A tyrosine on one of the target's helices sat in the middle of this site, with a leucine-rich patch on one side and a cluster of arginines on the other. The target was a tetratricopeptide repeat-like domain-containing protein from Betaproteobacteria, and the binder was an 88-residue minibinder.

Target sequence: MRGQAGLWKESDALLKANLIKSHSPYYLMSQLGSNAKKQGRTADALDWYSQAFAKSEGPATRLQWGSSYLSALVDMAPQDSKRIEQTASQLITEAANQQGAFYERSARSLQRVGQKLAAWNGKGEHKDVIQRLRQQITPVCAKLPAEGGQKAVCEGVIKA

Starting binder: MSVFSILELLDKLAEFEDYDLEVEPVEGVYIVGGYLVQTFELFVKESDASTVLEKLKKLVKERGLILSISAYKTDGYVTYKVKVKEKV

Predicted complex (target, then binder):
Amino acid sequence: MRGQAGLWKESDALLKANLIKSHSPYYLMSQLGSNAKKQGRTADALDWYSQAFAKSEGPATRLQWGSSYLSALVDMAPQDSKRIEQTASQLITEAANQQGAFYERSARSLQRVGQKLAAWNGKGEHKDVIQRLRQQITPVCAKLPAEGGQKAVCEGVIKA
Amino acid sequence: MSVFSILELLDKLAEFEDYDLEVEPVEGVYIVGGYLVQTFELFVKESDASTVLEKLKKLVKERGLILSISAYKTDGYVTYKVKVKEKV
């Protein structure tokens, strides 16, 4: 699949040169992260995904880019439980501060977070982190109406 | 130094935020056979899919880019697999 190592360097240079001109640089940062990941440059990929999340705008977009960053942390740096918890906690906080967070696109993003965390804690090795995140999200879900499905989605995000 | 139109496409995808739409970069921009090539996927609610496709085609055409696209449907959603090329 990857016989393009020299071309990745040229791709990276073009993307970086255009970051300062971009009004939505998080798309370019996401591309740089994807390039680094495909080349096995783990630290660079995580750094680019972190920046893409930091620069992303819009409530649903931030949940999507944040879930992508969390997934990358779990896949490429699963031992960094502190950063994984911090990122997940921030996504719960942002979800709590917006309407529709447990609906359509945003629900899909948060459900992916939950699935990734459950796999990460597959042997119970991170149960304290999961418990703290459940404690954080419980009052968020409690405020949601029972009708419409958002409450059920919310209660299912962080799995026991 | 050079400004390639393909790089502006990513910036313009932010204008699609009003749709139930996810943009997933598959591969970043790379060079093959004298072309810059970019691949990404659009995951979009079926009710918006036609509108999103037409907006994408317009953006690509306005920039003189070469578009290759395929689609498949999954339970109320369409995934567009997009490849865009620009001659170097």

All structures and outcomes here were computed, and none was checked by experiment. The binder began with its first helix against target Leu14, Asn18 and the central Tyr27, and its first strand near the arginines. Every mutation was in the binder, and each variant was compared with the reference, the best design up to that point.

L10K and Y77K replaced a helix leucine that packed against target Leu28 and Gln31 and a strand tyrosine that hydrogen-bonded to target Arg108. With both, the binder was predicted to grip the target far worse. No reliable pose emerged. Burying a charge at position 10 or placing one beside an arginine could each have been costly.

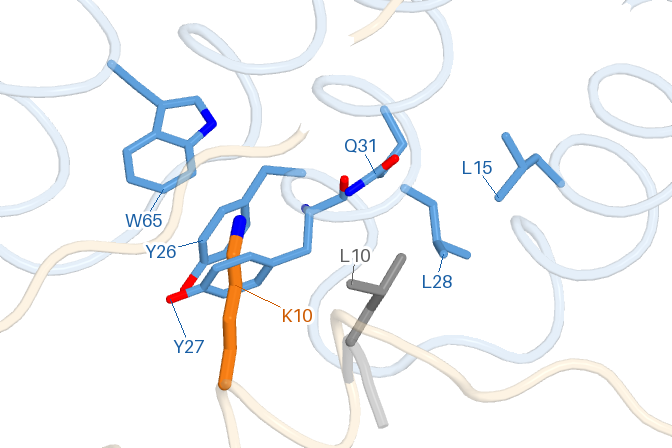
L10K, laid onto the reference pose, near target Leu28 and Gln31, with the old side chain gray, the new one orange and target residues blue. In every panel, a dashed line is a polar contact in that particular model; the description keeps to bonds found in a majority of the models.

K45N removed a strand lysine's salt bridge to target Glu104. It left predicted binding about unchanged. The asparagine found no lasting partner, so the bridge probably contributed little.

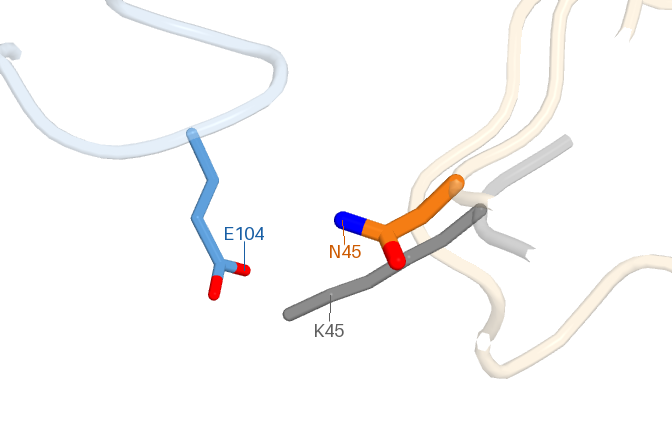
K45N near target Glu104.

L13F enlarged a helix residue resting on target Tyr27. It was a neutral change for predicted binding. The phenylalanine lay against the same ring, which apparently accepted either hydrophobic neighbour.

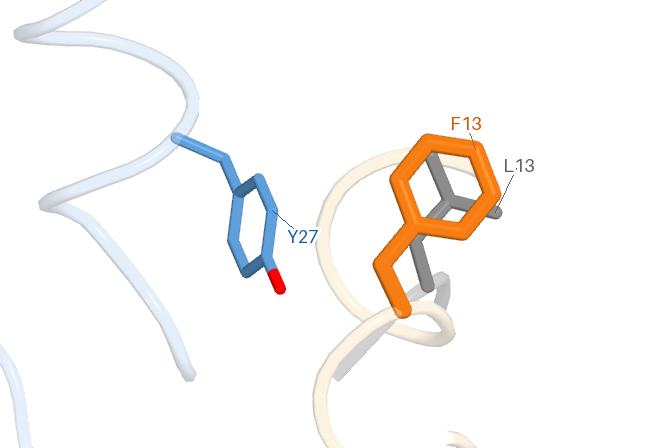
L13F beside target Tyr27.

E22A shortened a first-strand glutamate that touched target Gln64 and Arg105 and formed salt bridges with Arg108 and Arg112. The modelled grip stayed about the same. Alanine kept only the Gln64 contact, but binder Glu24 paired with target Arg112, perhaps compensating.

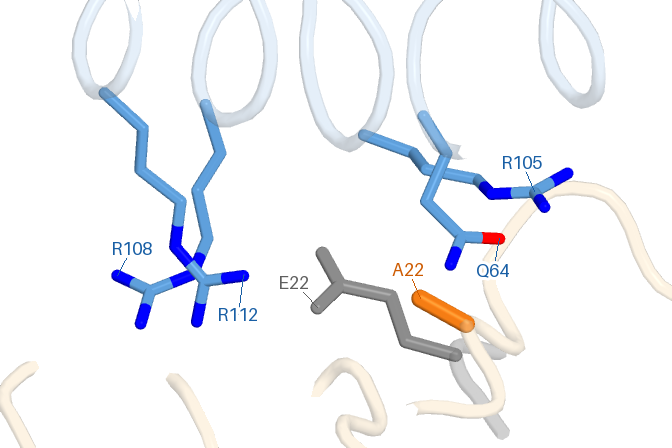
E22A with target Gln64, Arg105, Arg108 and Arg112.

V3A changed a loop residue with no stable target contact, and I31F a second-strand residue packed against target Leu7 and Glu10. The pair strengthened predicted binding and became the reference. Ala3 grazed target Lys21, while Phe31 kept the isoleucine's partners and added target Ser11. The ring may have covered that helix more fully, although neither mutation was tried alone.

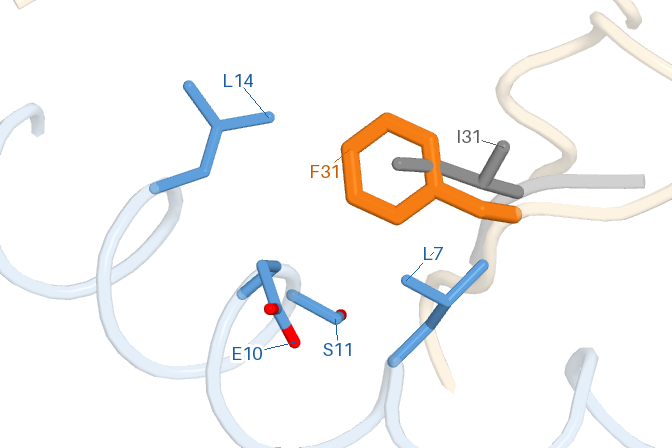
I31F with target Leu7, Glu10, Ser11 and Leu14.

L7W, Y19E and G28T altered a helix leucine on target Leu14 and Asn18, a tyrosine without steady contacts, and a loop glycine whose backbone bonded to target Gln31. They were a setback for predicted binding. Trp7 additionally reached target Leu15 and Leu28, Glu19 brushed Arg105, and Thr28 bonded to Asn35 instead of Gln31. Binder Leu10 and Leu13 lost their packing, suggesting that added bulk displaced the helix.

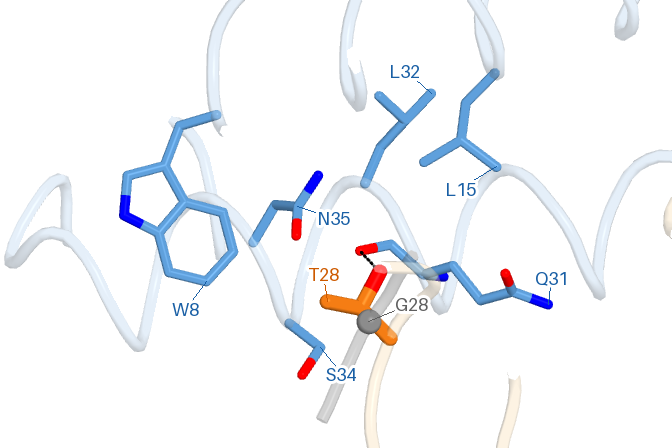
G28T near target Trp8, Gln31 and Asn35.

F43E put an acid on the third strand, where phenylalanine had only skimmed target Arg108. The binder was expected to grip about as well as before. Glu43 formed a salt bridge with that arginine, possibly offset by the loss of hydrogen bonds from binder Tyr77 and Gly28.

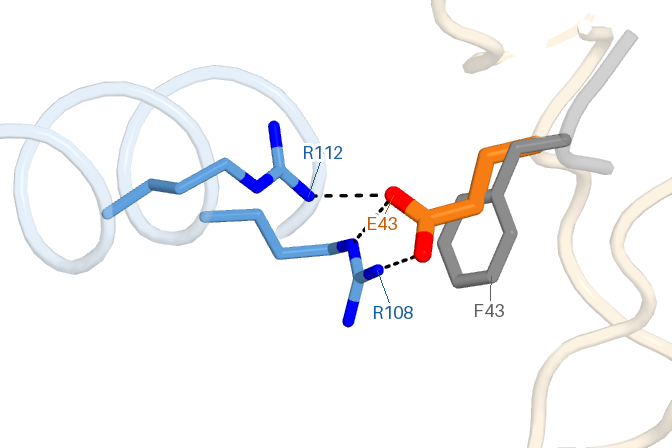
F43E with target Arg108 and Arg112.

G28Q added a side chain to the glycine bonded to target Gln31. It weakened predicted binding. The glutamine packed against target Trp8 and Asn35, but the backbone bond disappeared, as did packing by binder Leu10, Pro25 and Val29. The loop seemed to have little room for a side chain here.

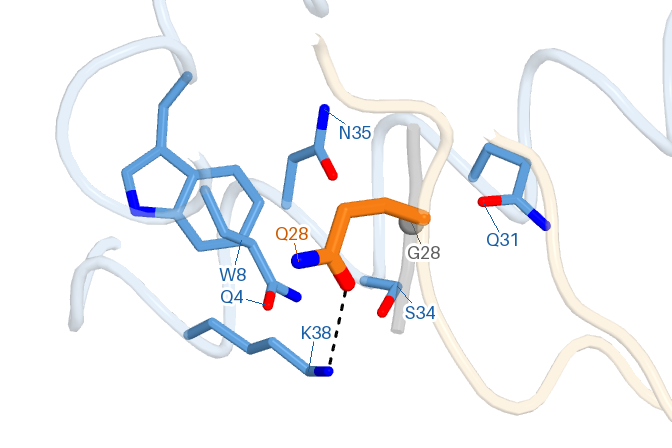
G28Q among target Trp8, Gln31 and Asn35.

L7Y, L21R and F31N changed the leucine on target Leu14 and Asn18, a loop leucine whose backbone bonded to target Arg105, and the ring on target Leu7, Glu10 and Ser11. Together they set predicted binding back. Tyr7 added target Leu15, and Arg21 bonded to target Tyr27 but brought its positive charge close to Arg105. Asn31 retained only target Glu10, now with a hydrogen bond. Repulsion, lost hydrophobic cover and weakened contacts from binder Phe4 and Asp11 were all plausible causes.

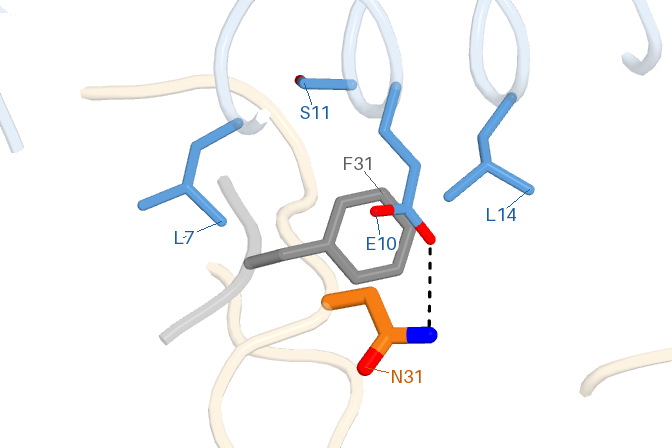
F31N with target Leu7, Glu10 and Ser11.

E22M and E24P replaced first-strand glutamates, one paired with target Arg108 and Arg112, the other lightly touching Gln64 and Ser68. With these, the modelled binder gripped worse. Met22 packed against target Gln64 and Arg105, and Pro24 made no steady contact. Since E22A had been tolerated, the likelier problems were proline distorting the strand or the loss of both acids at once.

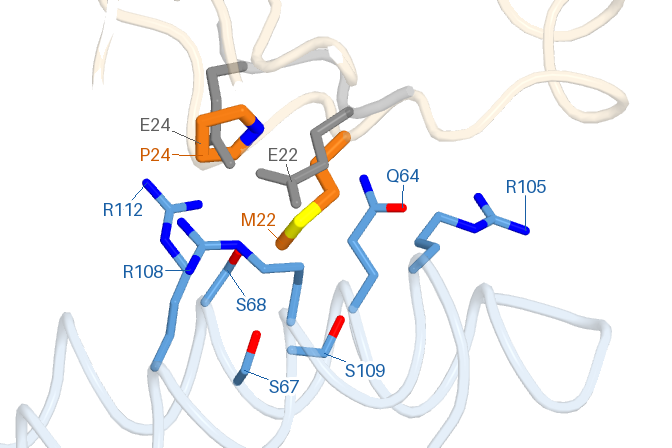
E22M and E24P near target Gln64, Ser68, Arg108 and Arg112.

A14G, E17I and L21Q affected a helix alanine grazing target Ser24, Tyr26 and Tyr27, a helix glutamate hydrogen-bonded to both tyrosines and Thr61, and the leucine bonded to target Arg105. They weakened predicted binding severely. The complex could not be placed with confidence. Isoleucine could not supply the glutamate's hydrogen bonds, and glycine may have loosened the helix, but their shares remained unknown.

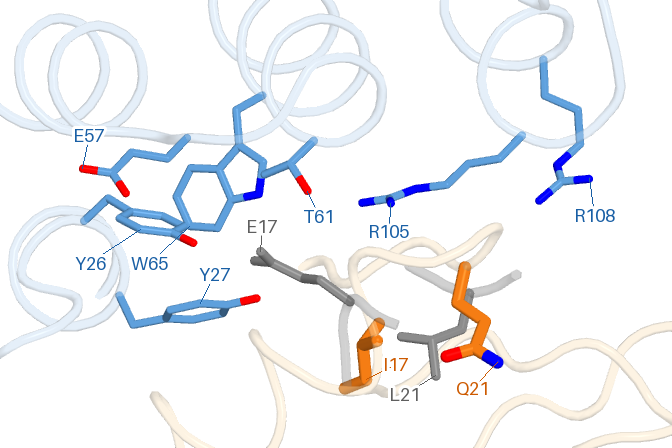
E17I and L21Q, laid onto the reference pose, near target Tyr26, Tyr27, Thr61 and Arg105.

A14V, L36K and K45E changed that same alanine, a third-strand leucine on target Leu14, and the lysine paired with target Glu104. The combination was a large setback for predicted binding. It yielded no trustworthy pose. Valine might have crowded the tyrosines, lysine would have put a charge on a hydrophobic patch, and glutamate would have faced another acid.

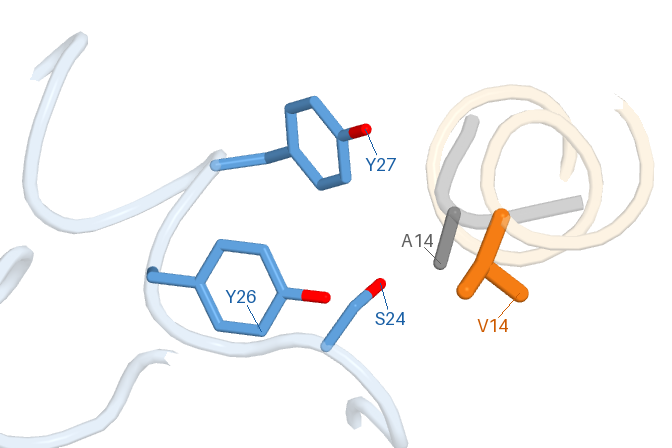
A14V near target Ser24, Tyr26 and Tyr27.

E27N altered a loop glutamate in slight contact with target Trp8, Gln31, Ser34 and Asn35. The predicted grip was about the same. The asparagine hydrogen-bonded to target Lys38 and binder Asp20 gained contacts, apparently to little net benefit.

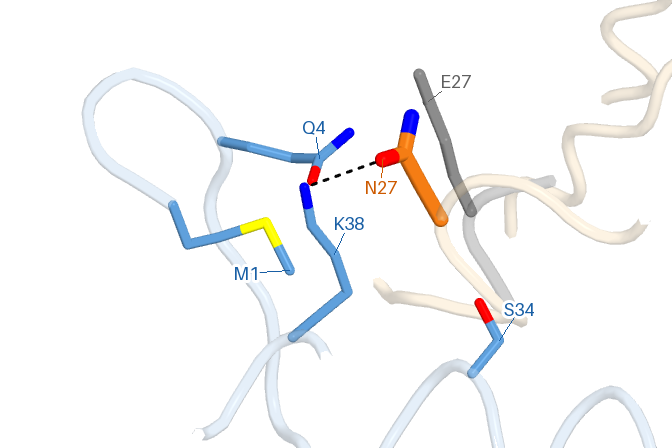
E27N near target Ser34 and Lys38.

E27G removed that loosely engaged side chain altogether. It strengthened predicted binding and was carried into the reference. The glycine's backbone bonded to target Ser34, binder Pro25 bonded to target Ser30, and both Pro25 and Leu10 gained packing on target Tyr27. The loop and its neighbours had probably settled more snugly.

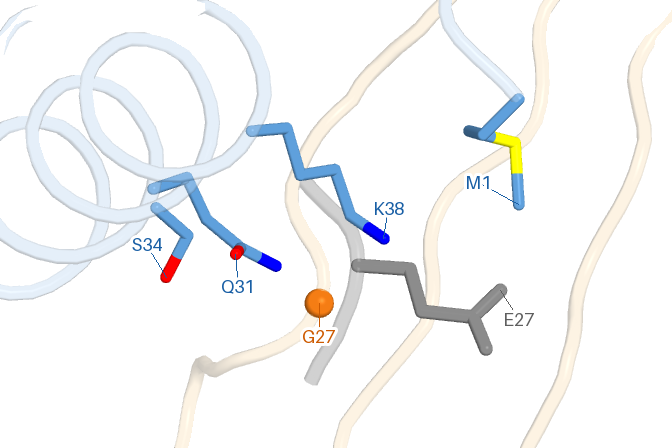
E27G near target Gln31, Ser34 and Lys38.

G28M and Q38F enlarged the glycine bonded to target Gln31 and a third-strand glutamine that just reached the same residue. In the prediction, this was a setback for binding. Met28 kept the backbone bond and touched target Trp8 and Lys38, while Phe38 packed on Gln31. Binder Leu10 and Pro25, however, came off target Tyr27. Every variant with a side chain at position 28 had disturbed Leu10, consistent with crowding, though only G28Q isolated the effect.

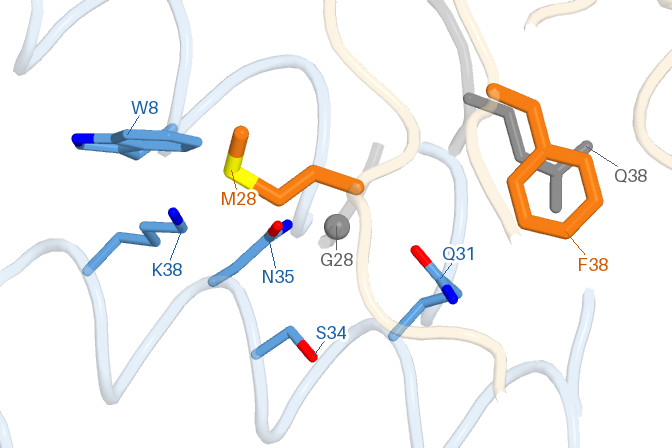
G28M and Q38F with target Trp8, Gln31 and Lys38.

G27D and V29L changed the glycine bonded to target Ser34 and a loop valine that packed on target Leu15 and Gln31, its backbone bonded to Ser11 and Asn35. The binder was predicted to grip about equally well. Leu29 kept all but the Gln31 contact. Asp27 formed a salt bridge with target Lys38, which may have made up for the backbone bonds lost to Ser34 and Ser30.

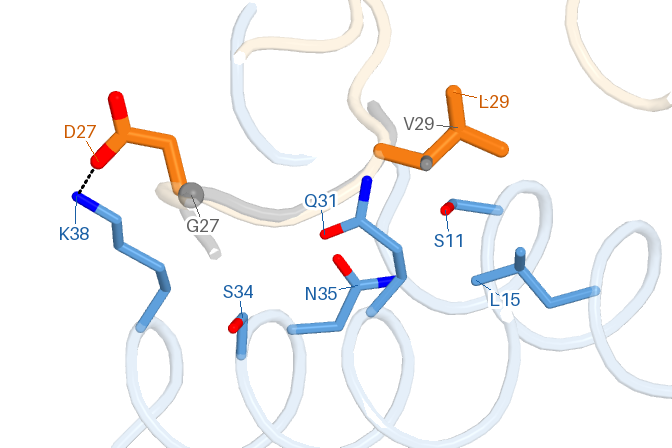
G27D and V29L with target Ser11, Leu15, Asn35 and Lys38.

L7I, V29L and F43E combined changes to the leucine on target Leu14, Leu15 and Asn18, the valine on target Leu15 and Gln31, and the phenylalanine on target Arg108. They strengthened predicted binding and gave a new reference. Ile7 stayed on target Leu14 and Asn18, Leu29 kept Leu15 and its backbone bonds, and Glu43 paired with both Arg108 and Arg112. The binder's N-terminus also settled against target Asn18 and Lys21. V29L and F43E had appeared in neutral variants, so either L7I or the combination may have been responsible.

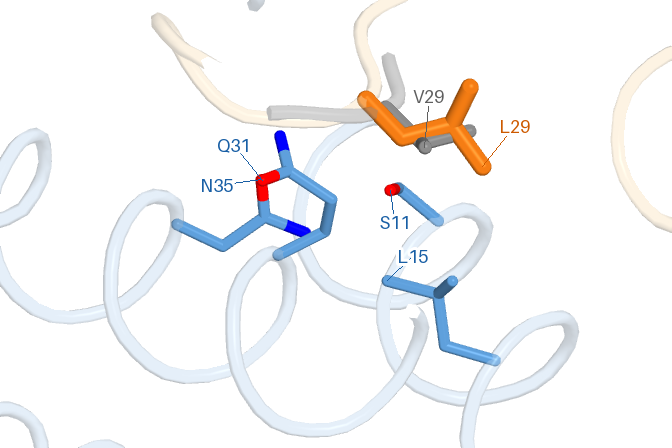
V29L with target Ser11, Leu15, Gln31 and Asn35.

That variant was the best overall, carrying V3A, L7I, E27G, V29L, I31F and F43E. Its interface was modelled with confidence, and its predicted binding was far better than the starting binder's.

Final binder: MSAFSIIELLDKLAEFEDYDLEVEPVGGLYFVGGYLVQTFELEVKESDASTVLEKLKKLVKERGLILSISAYKTDGYVTYKVKVKEKV

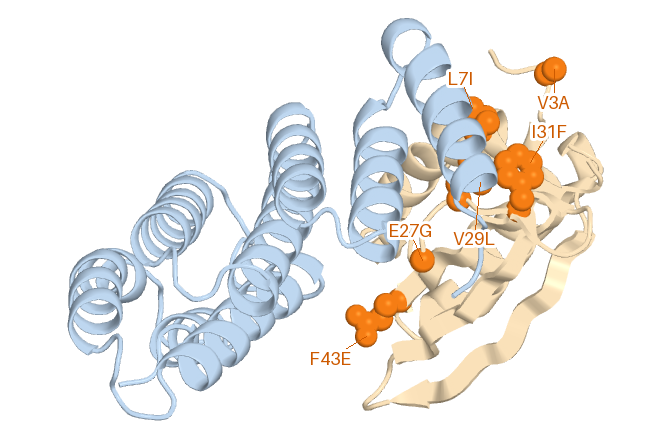
The final complex, with the target pale blue, the binder pale orange and side chains that differ from the start as orange spheres.

The predictions favoured hydrophobic cover for the target's leucine-rich patch, with a medium aliphatic residue at binder position 7, phenylalanine at 31 and valine or leucine at 29. Around target Tyr27 and Gln31, the best design kept Leu10, Leu13, Ala14, Val23 and Pro25, with Glu17 bonding to the target's tyrosines and Thr61, and Asp11 to its Ser22–Ser24 loop. The binder's own loop worked largely through backbone hydrogen bonds, preferring glycine at 28 and accepting glycine or, alongside Leu29, aspartate at 27. Acids at 22 and 43 suited the target's arginines, although individual salt bridges mattered little.

The clearest thing to avoid was a side chain at 28. Large aromatics at 7, lysine at 10, 36 or 77, arginine at 21, proline at 24, asparagine at 31, glutamate at 45 and changes to Ala14 or Glu17 also accompanied weaker predicted binding, but only in combinations, so each remained a suspect rather than an established cause.